User: The target is flagellar assembly factor FliW from Georgenia satyanarayanai.

Target sequence: MTTTTTTALETEAALHFVTPPPGLSPLTEFALSAVTEELYSLRAVDADGVRLFLVDPRPYFPEYAPRVSEEVLEELGTTDPAVLVVVRPGEGQAPTANLLAPVLVDLATGAAVQTILENSDEPLRAPLPR

Starting binder: ERLLDELVRRFIRRFGKFTEEQYEDLRETMRRLLRIFRRRYGGRLSPEEIVEEFHDFIGIDFYEDEEESEWERELLRWFRRLRR

In silico complex, binder last:
């Protein structure tokens, strides 16, 4: 049996946004890679020098449970997406996470969408707890 | 609407590297966020504060191939300190 060397080949995962993230049109093709165990880089394939940083919000915000519309889930093609959120440096303070607009990923297909929770109280700048 | 265009142009001037193709998406995204900001903050944000909130919303890091960006350095410093 030939063993697939998946570890070396899975340093990046291709994400295919079903619609461009808000503010990033027309970019839909991104590469997701782990920078640390908790921090991810989301790099645009269709544009040089463009990227975002993402985290899994669950370790930092265990009560975060974004309510995603059925329309978004149907567009994405799953009812159980992985949830990531955009994170930015805090300029000498803790980084902040954008809990207002989670990035949803179907890990089986790489399909992704960023949705704005327009009727929620979720913060745009949620400091990561220490 | 003139204020909306001014805010988007201010954002582009300050944070760079967006194309004219992206202008309408930036404008519509800003419109959606301004409705949220007005609901939450009652219109008390200055134009510069709005542009900074918008930049934080997008969260884009323009980087160059050969160098670790300031954002990458700051984030790694924080995440690595927590793991020690």
């Amino acid at each position: 049996m030939t063993t697939t060397t998946t570890t070396a080949l899975e340093t990046e995962a291709a994400l295919h946004f079903v619609t461009p993230p808000p503010g990033l049109s027309p970019l839909t093709e991104f590469a997701l890679s782990a920078v640390t165990e908790e921090l991810y880089s989301l790099r645009a394939v269709d544009a040089d020098g463009v990227r975002l940083f993402l985290v899994d919000p669950r370790p930092y915000f265990p009560e975060y449970a974004p309510r995603v519309s059925e329309e978004v889930l149907e567009e994405l093609g799953t009812t159980d997406p992985a949830v990531l959120v955009v994170v930015r440096p805090g300029e000498g303070q803790a980084p902040t996470a954008n809990l207002l607009a989670p990035v949803l990923v179907d890990l089986a297909t790489g399909a992704a969408v960023q949705t704005i929770l327009e009727n929620s109280d979720e913060p745009l700048r949620a400091p990561l707890p220490r | 609407e003139r204020l909306l265009d001014e805010l988007v142009r201010r954002f582009i001037r300050r944070f760079g590297k967006f194309t004219e193709e992206q202008y309408e998406d930036l404008r519509e995204t800003m419109r959606r966020l301004l409705r949220i900001f007005r609901r939450r903050y009652g219109g008390r944000l200055s134009p510069e504060e709005i542009v900074e909130e918008f930049h934080d919303f997008i969260g884009i890091d323009f980087y160059e191939d050969e160098e670790e960006s300031e954002w990458e350095r700051e984030l790694l410093r924080w995440f690595r300190r927590l793991r020690r």

All structures and binding outcomes here are computed, not measured.

In the first round, is F18Q with R39K predicted to be neutral for binding?

Advisor: No, detrimental. Binder R39 hydrogen-bonds to the target's E118 backbone, whereas the shorter lysine only grazes E118 and N119. That may explain the loss, though F18Q also removes a faint touch on target G23.

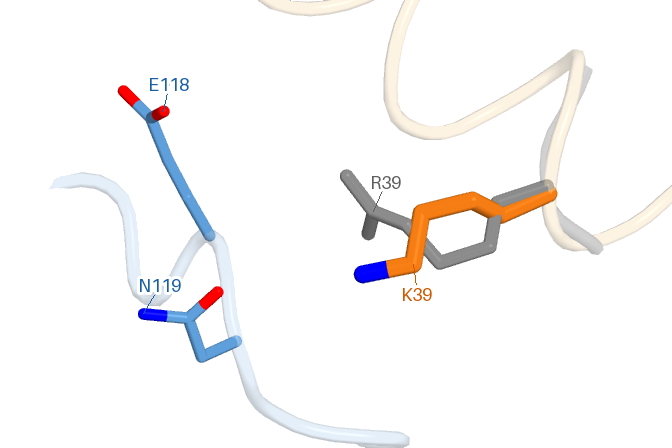
R39K near target E118 and N119, with the old side chain gray, the new one orange and target residues blue. Throughout, dashed lines are the polar contacts of just the one model drawn; a bond that most other predictions lack is treated as absent in the text.

User: True or false: D56H, I58L and L75G would boost predicted affinity.

Advisor: False; it stays about level. H56 trades a salt bridge with target R125 for hydrogen bonds to T96 and the L124 backbone. L58 shifts from target L24 to G23, and G75 gives up packing on F53 and P95. Gains may offset losses, and the starting binder remains the parent sequence.

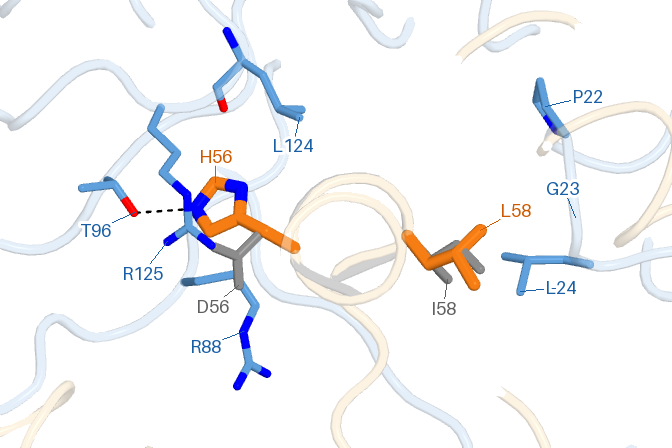
D56H and I58L with target G23, L24, T96 and R125.

User: Is predicted binding preserved in the E1Q variant?

Advisor: Preserved and greatly improved, so this becomes the parent sequence. Neither residue at the binder's N-terminus holds a steady target contact, so the contacts don't explain the gain.

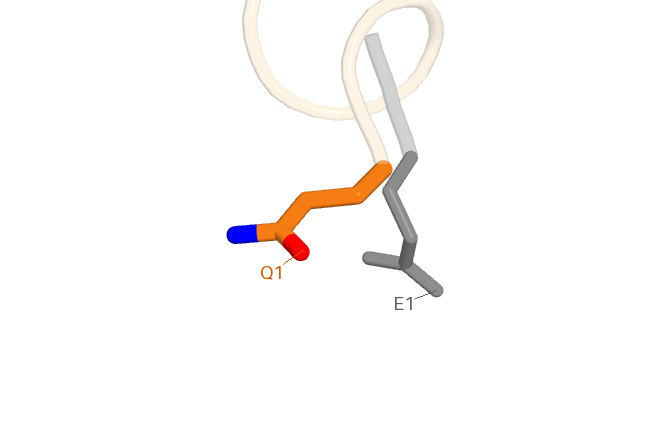
E1Q, with no target residue close enough to draw.

User: Are W71F, E72A and E74Q together neutral in the model?

Advisor: No, beneficial, and all are carried forward. In the binder's fourth helix, F71 covers target F53, R88 and P89 as tryptophan did. A72 loses a salt bridge to target R51 but still rests on F53, while Q74 adds a hydrogen bond to the E91 backbone. No mutation can be credited alone.

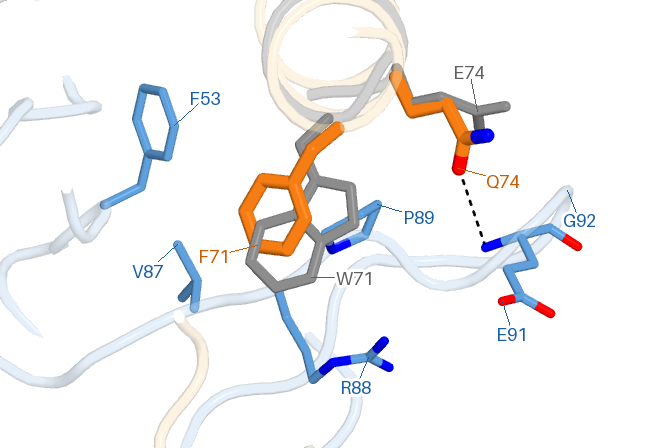
W71F and E74Q with target F53, R88, P89 and E91.

User: True or false: D25L, E53W and I58V would raise computed affinity.

Advisor: False; it falls sharply. Binder D25 hydrogen-bonds to the backbone of target G23, L24 and S25, which a leucine side chain cannot do. W53 replaces a salt bridge to target R125 with packing, while V58 still meets L24. The lost polar contacts are the likely cost.

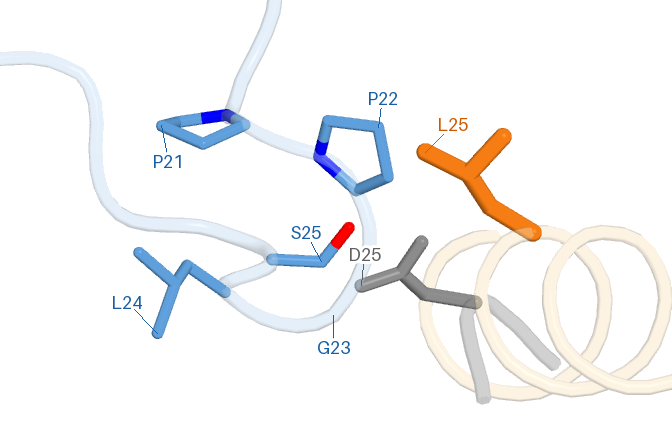
D25L beside the target loop from P21 to S25.

User: Does modelled binding hold up with F54V and I60V?

Advisor: It holds and improves, and both join the parent sequence. Binder position 54 has no steady target contact either way. The smaller V60 packs on target L24 instead of V50 and L52, and binder F57 gains contact with target L100, perhaps reflecting a snugger fit.

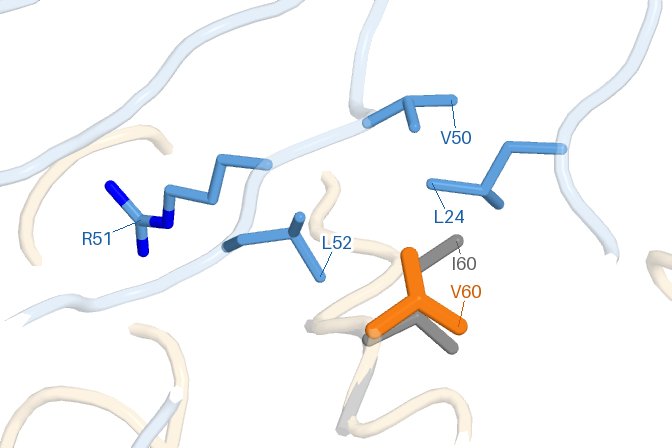
I60V among target L24, V50, R51 and L52.

User: Is D61Y with F71W a neutral change in the predictions?

Advisor: No, detrimental. Y61 keeps the backbone hydrogen bond to target R51 but loses the salt bridge and the packing on R51 and F53. W71 meets the same target residues as F71, so position 61 is the likelier cause.

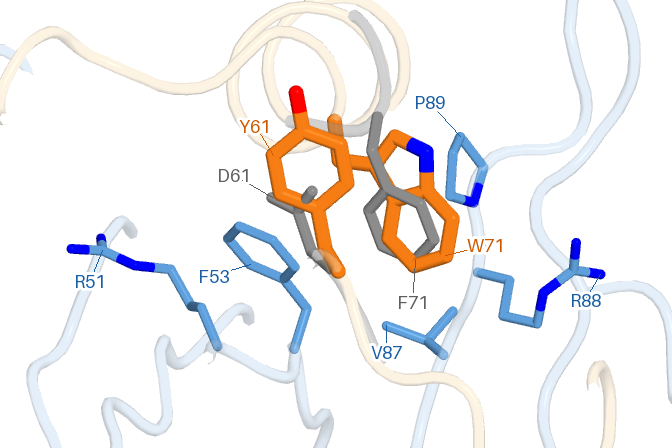
D61Y and F71W with target R51, F53, R88 and P89.

User: True or false: L26Y would strengthen predicted binding.

Advisor: False; it weakens greatly. Binder L26 only brushes target G23, and tyrosine makes no steady contact. Elsewhere, binder Q22 and R39 lose hydrogen bonds to the target's G23 and S120 backbones, suggesting that the bulkier ring unsettles the second helix.

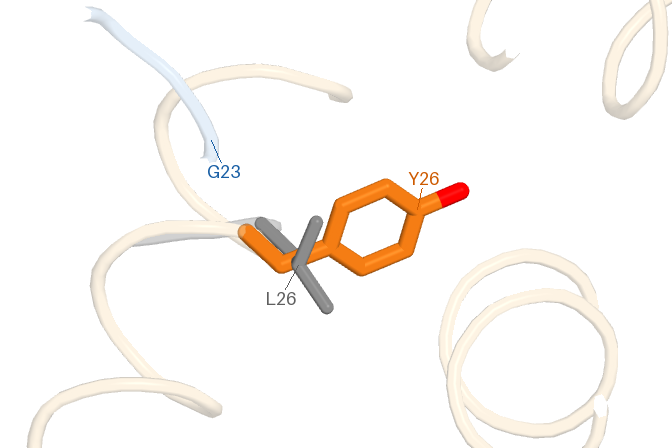
L26Y near target G23.

User: Is computed binding preserved with R32M, I58M and D65L?

Advisor: No, it's much reduced. M32 still lies against target I116 and E118 but, being uncharged, loses the E118 salt bridge. M58 retains target G23 and L24, and L65 picks up D48. The missing charge pair is a plausible cause, though not an isolated one.

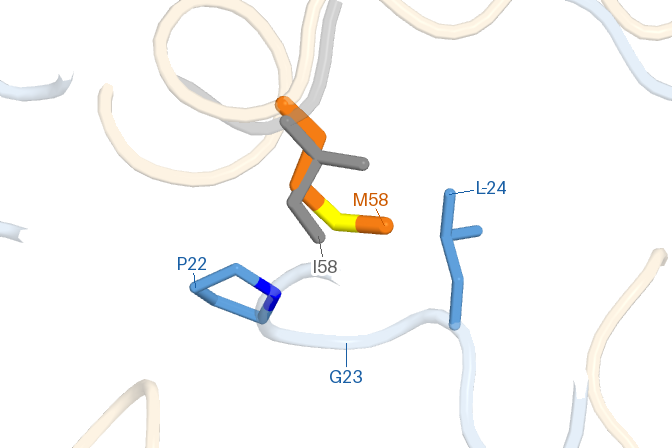
I58M with target P22, G23 and L24.

User: Is G59E expected to be neutral?

Advisor: No, strongly detrimental. Binder G59 sits in a loop, lightly touching target R51, L52 and V86. Glutamate presses on V86 and R88 without forming a salt bridge, and binder F57 loses target L100. The spot may be too tight, or the loop may need glycine's flexibility.

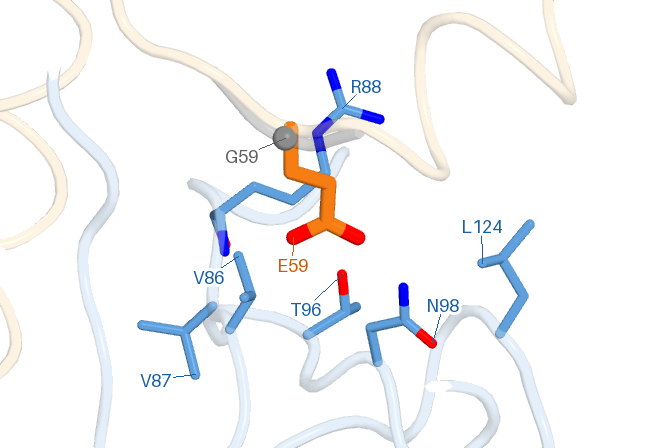
G59E with target V86, V87 and R88.

User: True or false: I12L would lift modelled affinity.

Advisor: False; it is about unchanged, and the parent sequence stays. This conservative swap in the binder's first helix has no steady target contact before or after.

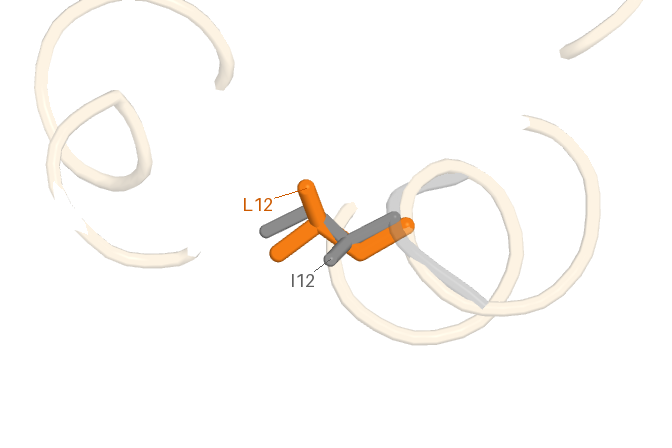
I12L, with no target residue within drawing range.

User: Does the E53D variant preserve predicted binding?

Advisor: Yes, essentially, though it isn't adopted. The shorter aspartate still forms the salt bridge to target R125 and also packs on L124, so either acid seems to serve.

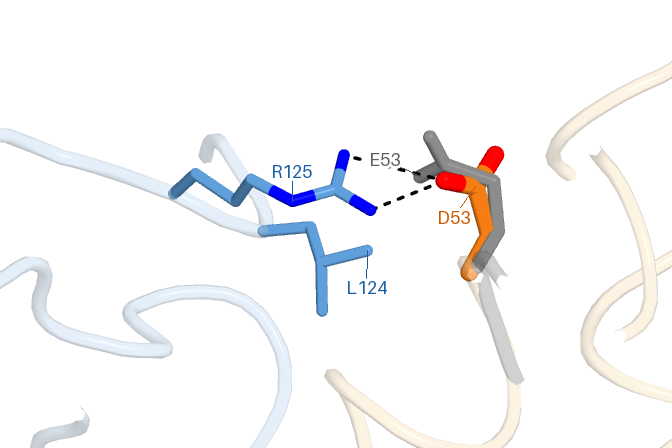
E53D with target L124 and R125.

User: Is R39Y with D61M neutral for computed binding?

Advisor: No, very detrimental. Y39 gives up arginine's hydrogen bonds to the target's E118 and S120 backbones. M61 keeps its backbone bond to target R51 and packs on F53, but loses the salt bridge. Either loss could contribute.

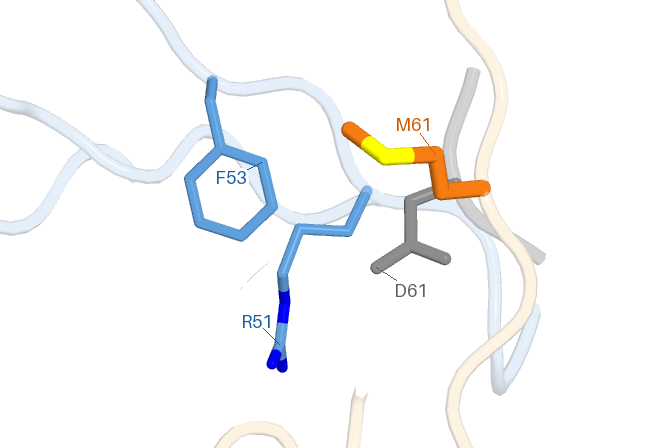
D61M with target R51 and F53.

User: True or false: R84K would increase predicted affinity.

Advisor: False; it stays about the same, and the mutation is left behind. The binder's last residue merely skims target R130, and lysine makes no steady contact, so little seems to be at stake.

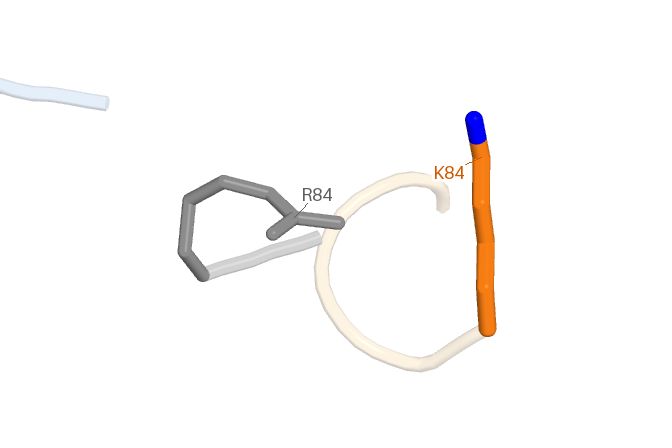
R84K, with the old binder laid onto the new pose and no target residue near enough to draw.

User: Is modelled binding preserved with T29Q?

Advisor: No, it's greatly reduced. Binder T29 packs on target P22 and hydrogen-bonds to the G23 backbone. Glutamine bonds more widely, to the backbone of P20, P21, G23, L24 and S25, but binder Q22 and D25 lose bonds to that loop. The longer side chain apparently displaces its neighbors.

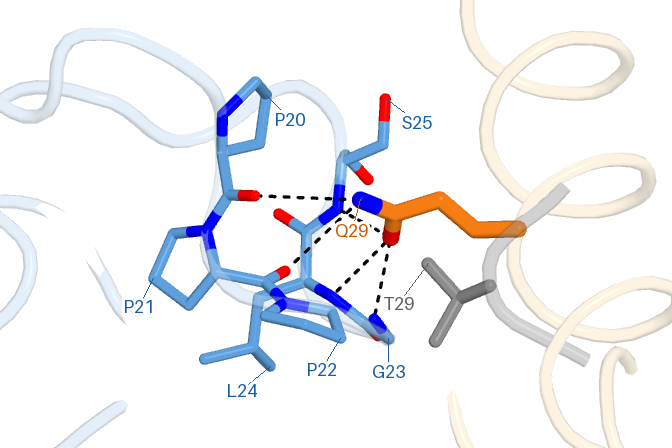
T29Q with target P20 through S25, the old binder laid onto the new pose.

User: Are F57A and Y63E predicted to be neutral together?

Advisor: No, detrimental. Binder F57 nestles among target P22, N98, L100, A101, I116 and L124. Alanine keeps only the L124 packing and the backbone bond to N98. E63 gains a salt bridge to target R51 but loses V50. Emptying the largely hydrophobic pocket probably costs most.

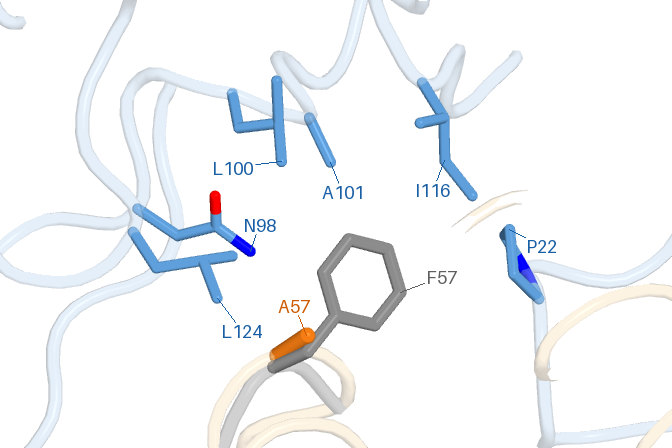
F57A with target P22, L100, A101, I116 and L124.

User: True or false: D61G would improve computed affinity.

Advisor: False; it goes down. Glycine loses the salt bridge and backbone hydrogen bond to target R51, along with packing on F53. Tyrosine and methionine also lacked that salt bridge, which suggests the negative charge matters.

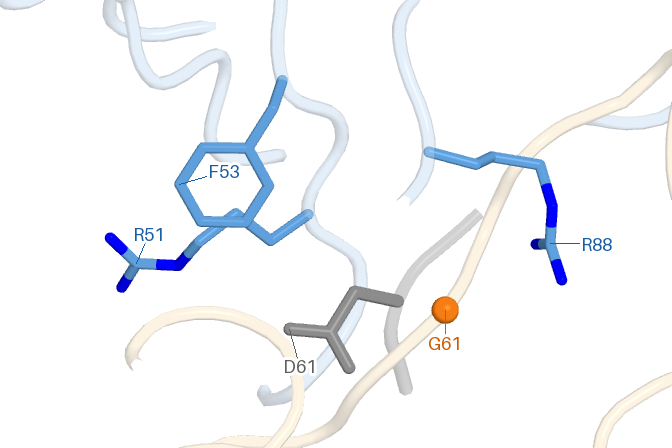
D61G with target R51, F53 and R88.

User: Is predicted binding maintained with I58H, F62I and R83Q?

Advisor: No, it drops steeply. H58 adds a hydrogen bond to the target's P22 backbone but places a polar ring against G23 and L24. I62 loses phenylalanine's packing on target V50, and position 83 has no steady contact either way. Either interface mutation could be responsible.

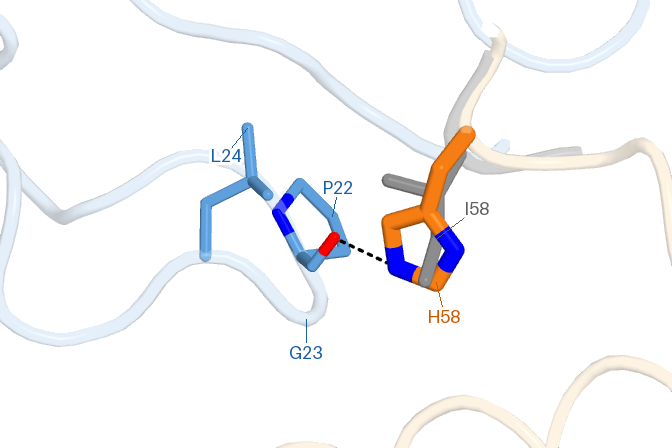
I58H with target P22, G23 and L24.

User: Which design is best overall?

Advisor: The parent sequence carrying E1Q, F54V, I60V, W71F, E72A and E74Q. It is predicted to bind far better than the start, with a confidently modelled interface.

Final binder: QRLLDELVRRFIRRFGKFTEEQYEDLRETMRRLLRIFRRRYGGRLSPEEIVEEVHDFIGVDFYEDEEESEFARQLLRWFRRLRR

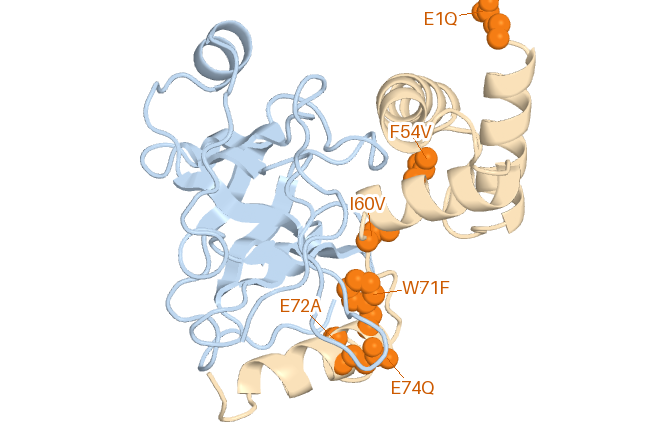
The final complex, target pale blue and binder pale orange, with side chains that differ from the start as orange spheres.

User: What does this target want from a binder?

Advisor: The predictions favor polar side chains along the target's exposed backbone: binder Q22, D25 and a compact T29 at the G23 to S25 loop, and R39 and R40 at the E118 to E122 loop. They also favor complementary charges, with binder R32 facing target E118, D61 facing R51, and either acid at 53 facing R125.

For packing, the preferred design puts F57 in the pocket around target L100 and I116, aliphatic I58 and V60 against L24, and aromatic F62 and Y63 on V50. Binder F71 and L75 cover target F53 and P89, though a variant including L75G held level. W78 and F79 lie on target L128 but were never varied.

The predictions argue against extra bulk at binder positions 26, 29 and 59, and against losing D61. Less directly, from combined mutations, they discourage shrinking F57 or replacing D25, R32 or R39. Added contacts alone are a poor guide, since they can displace existing ones.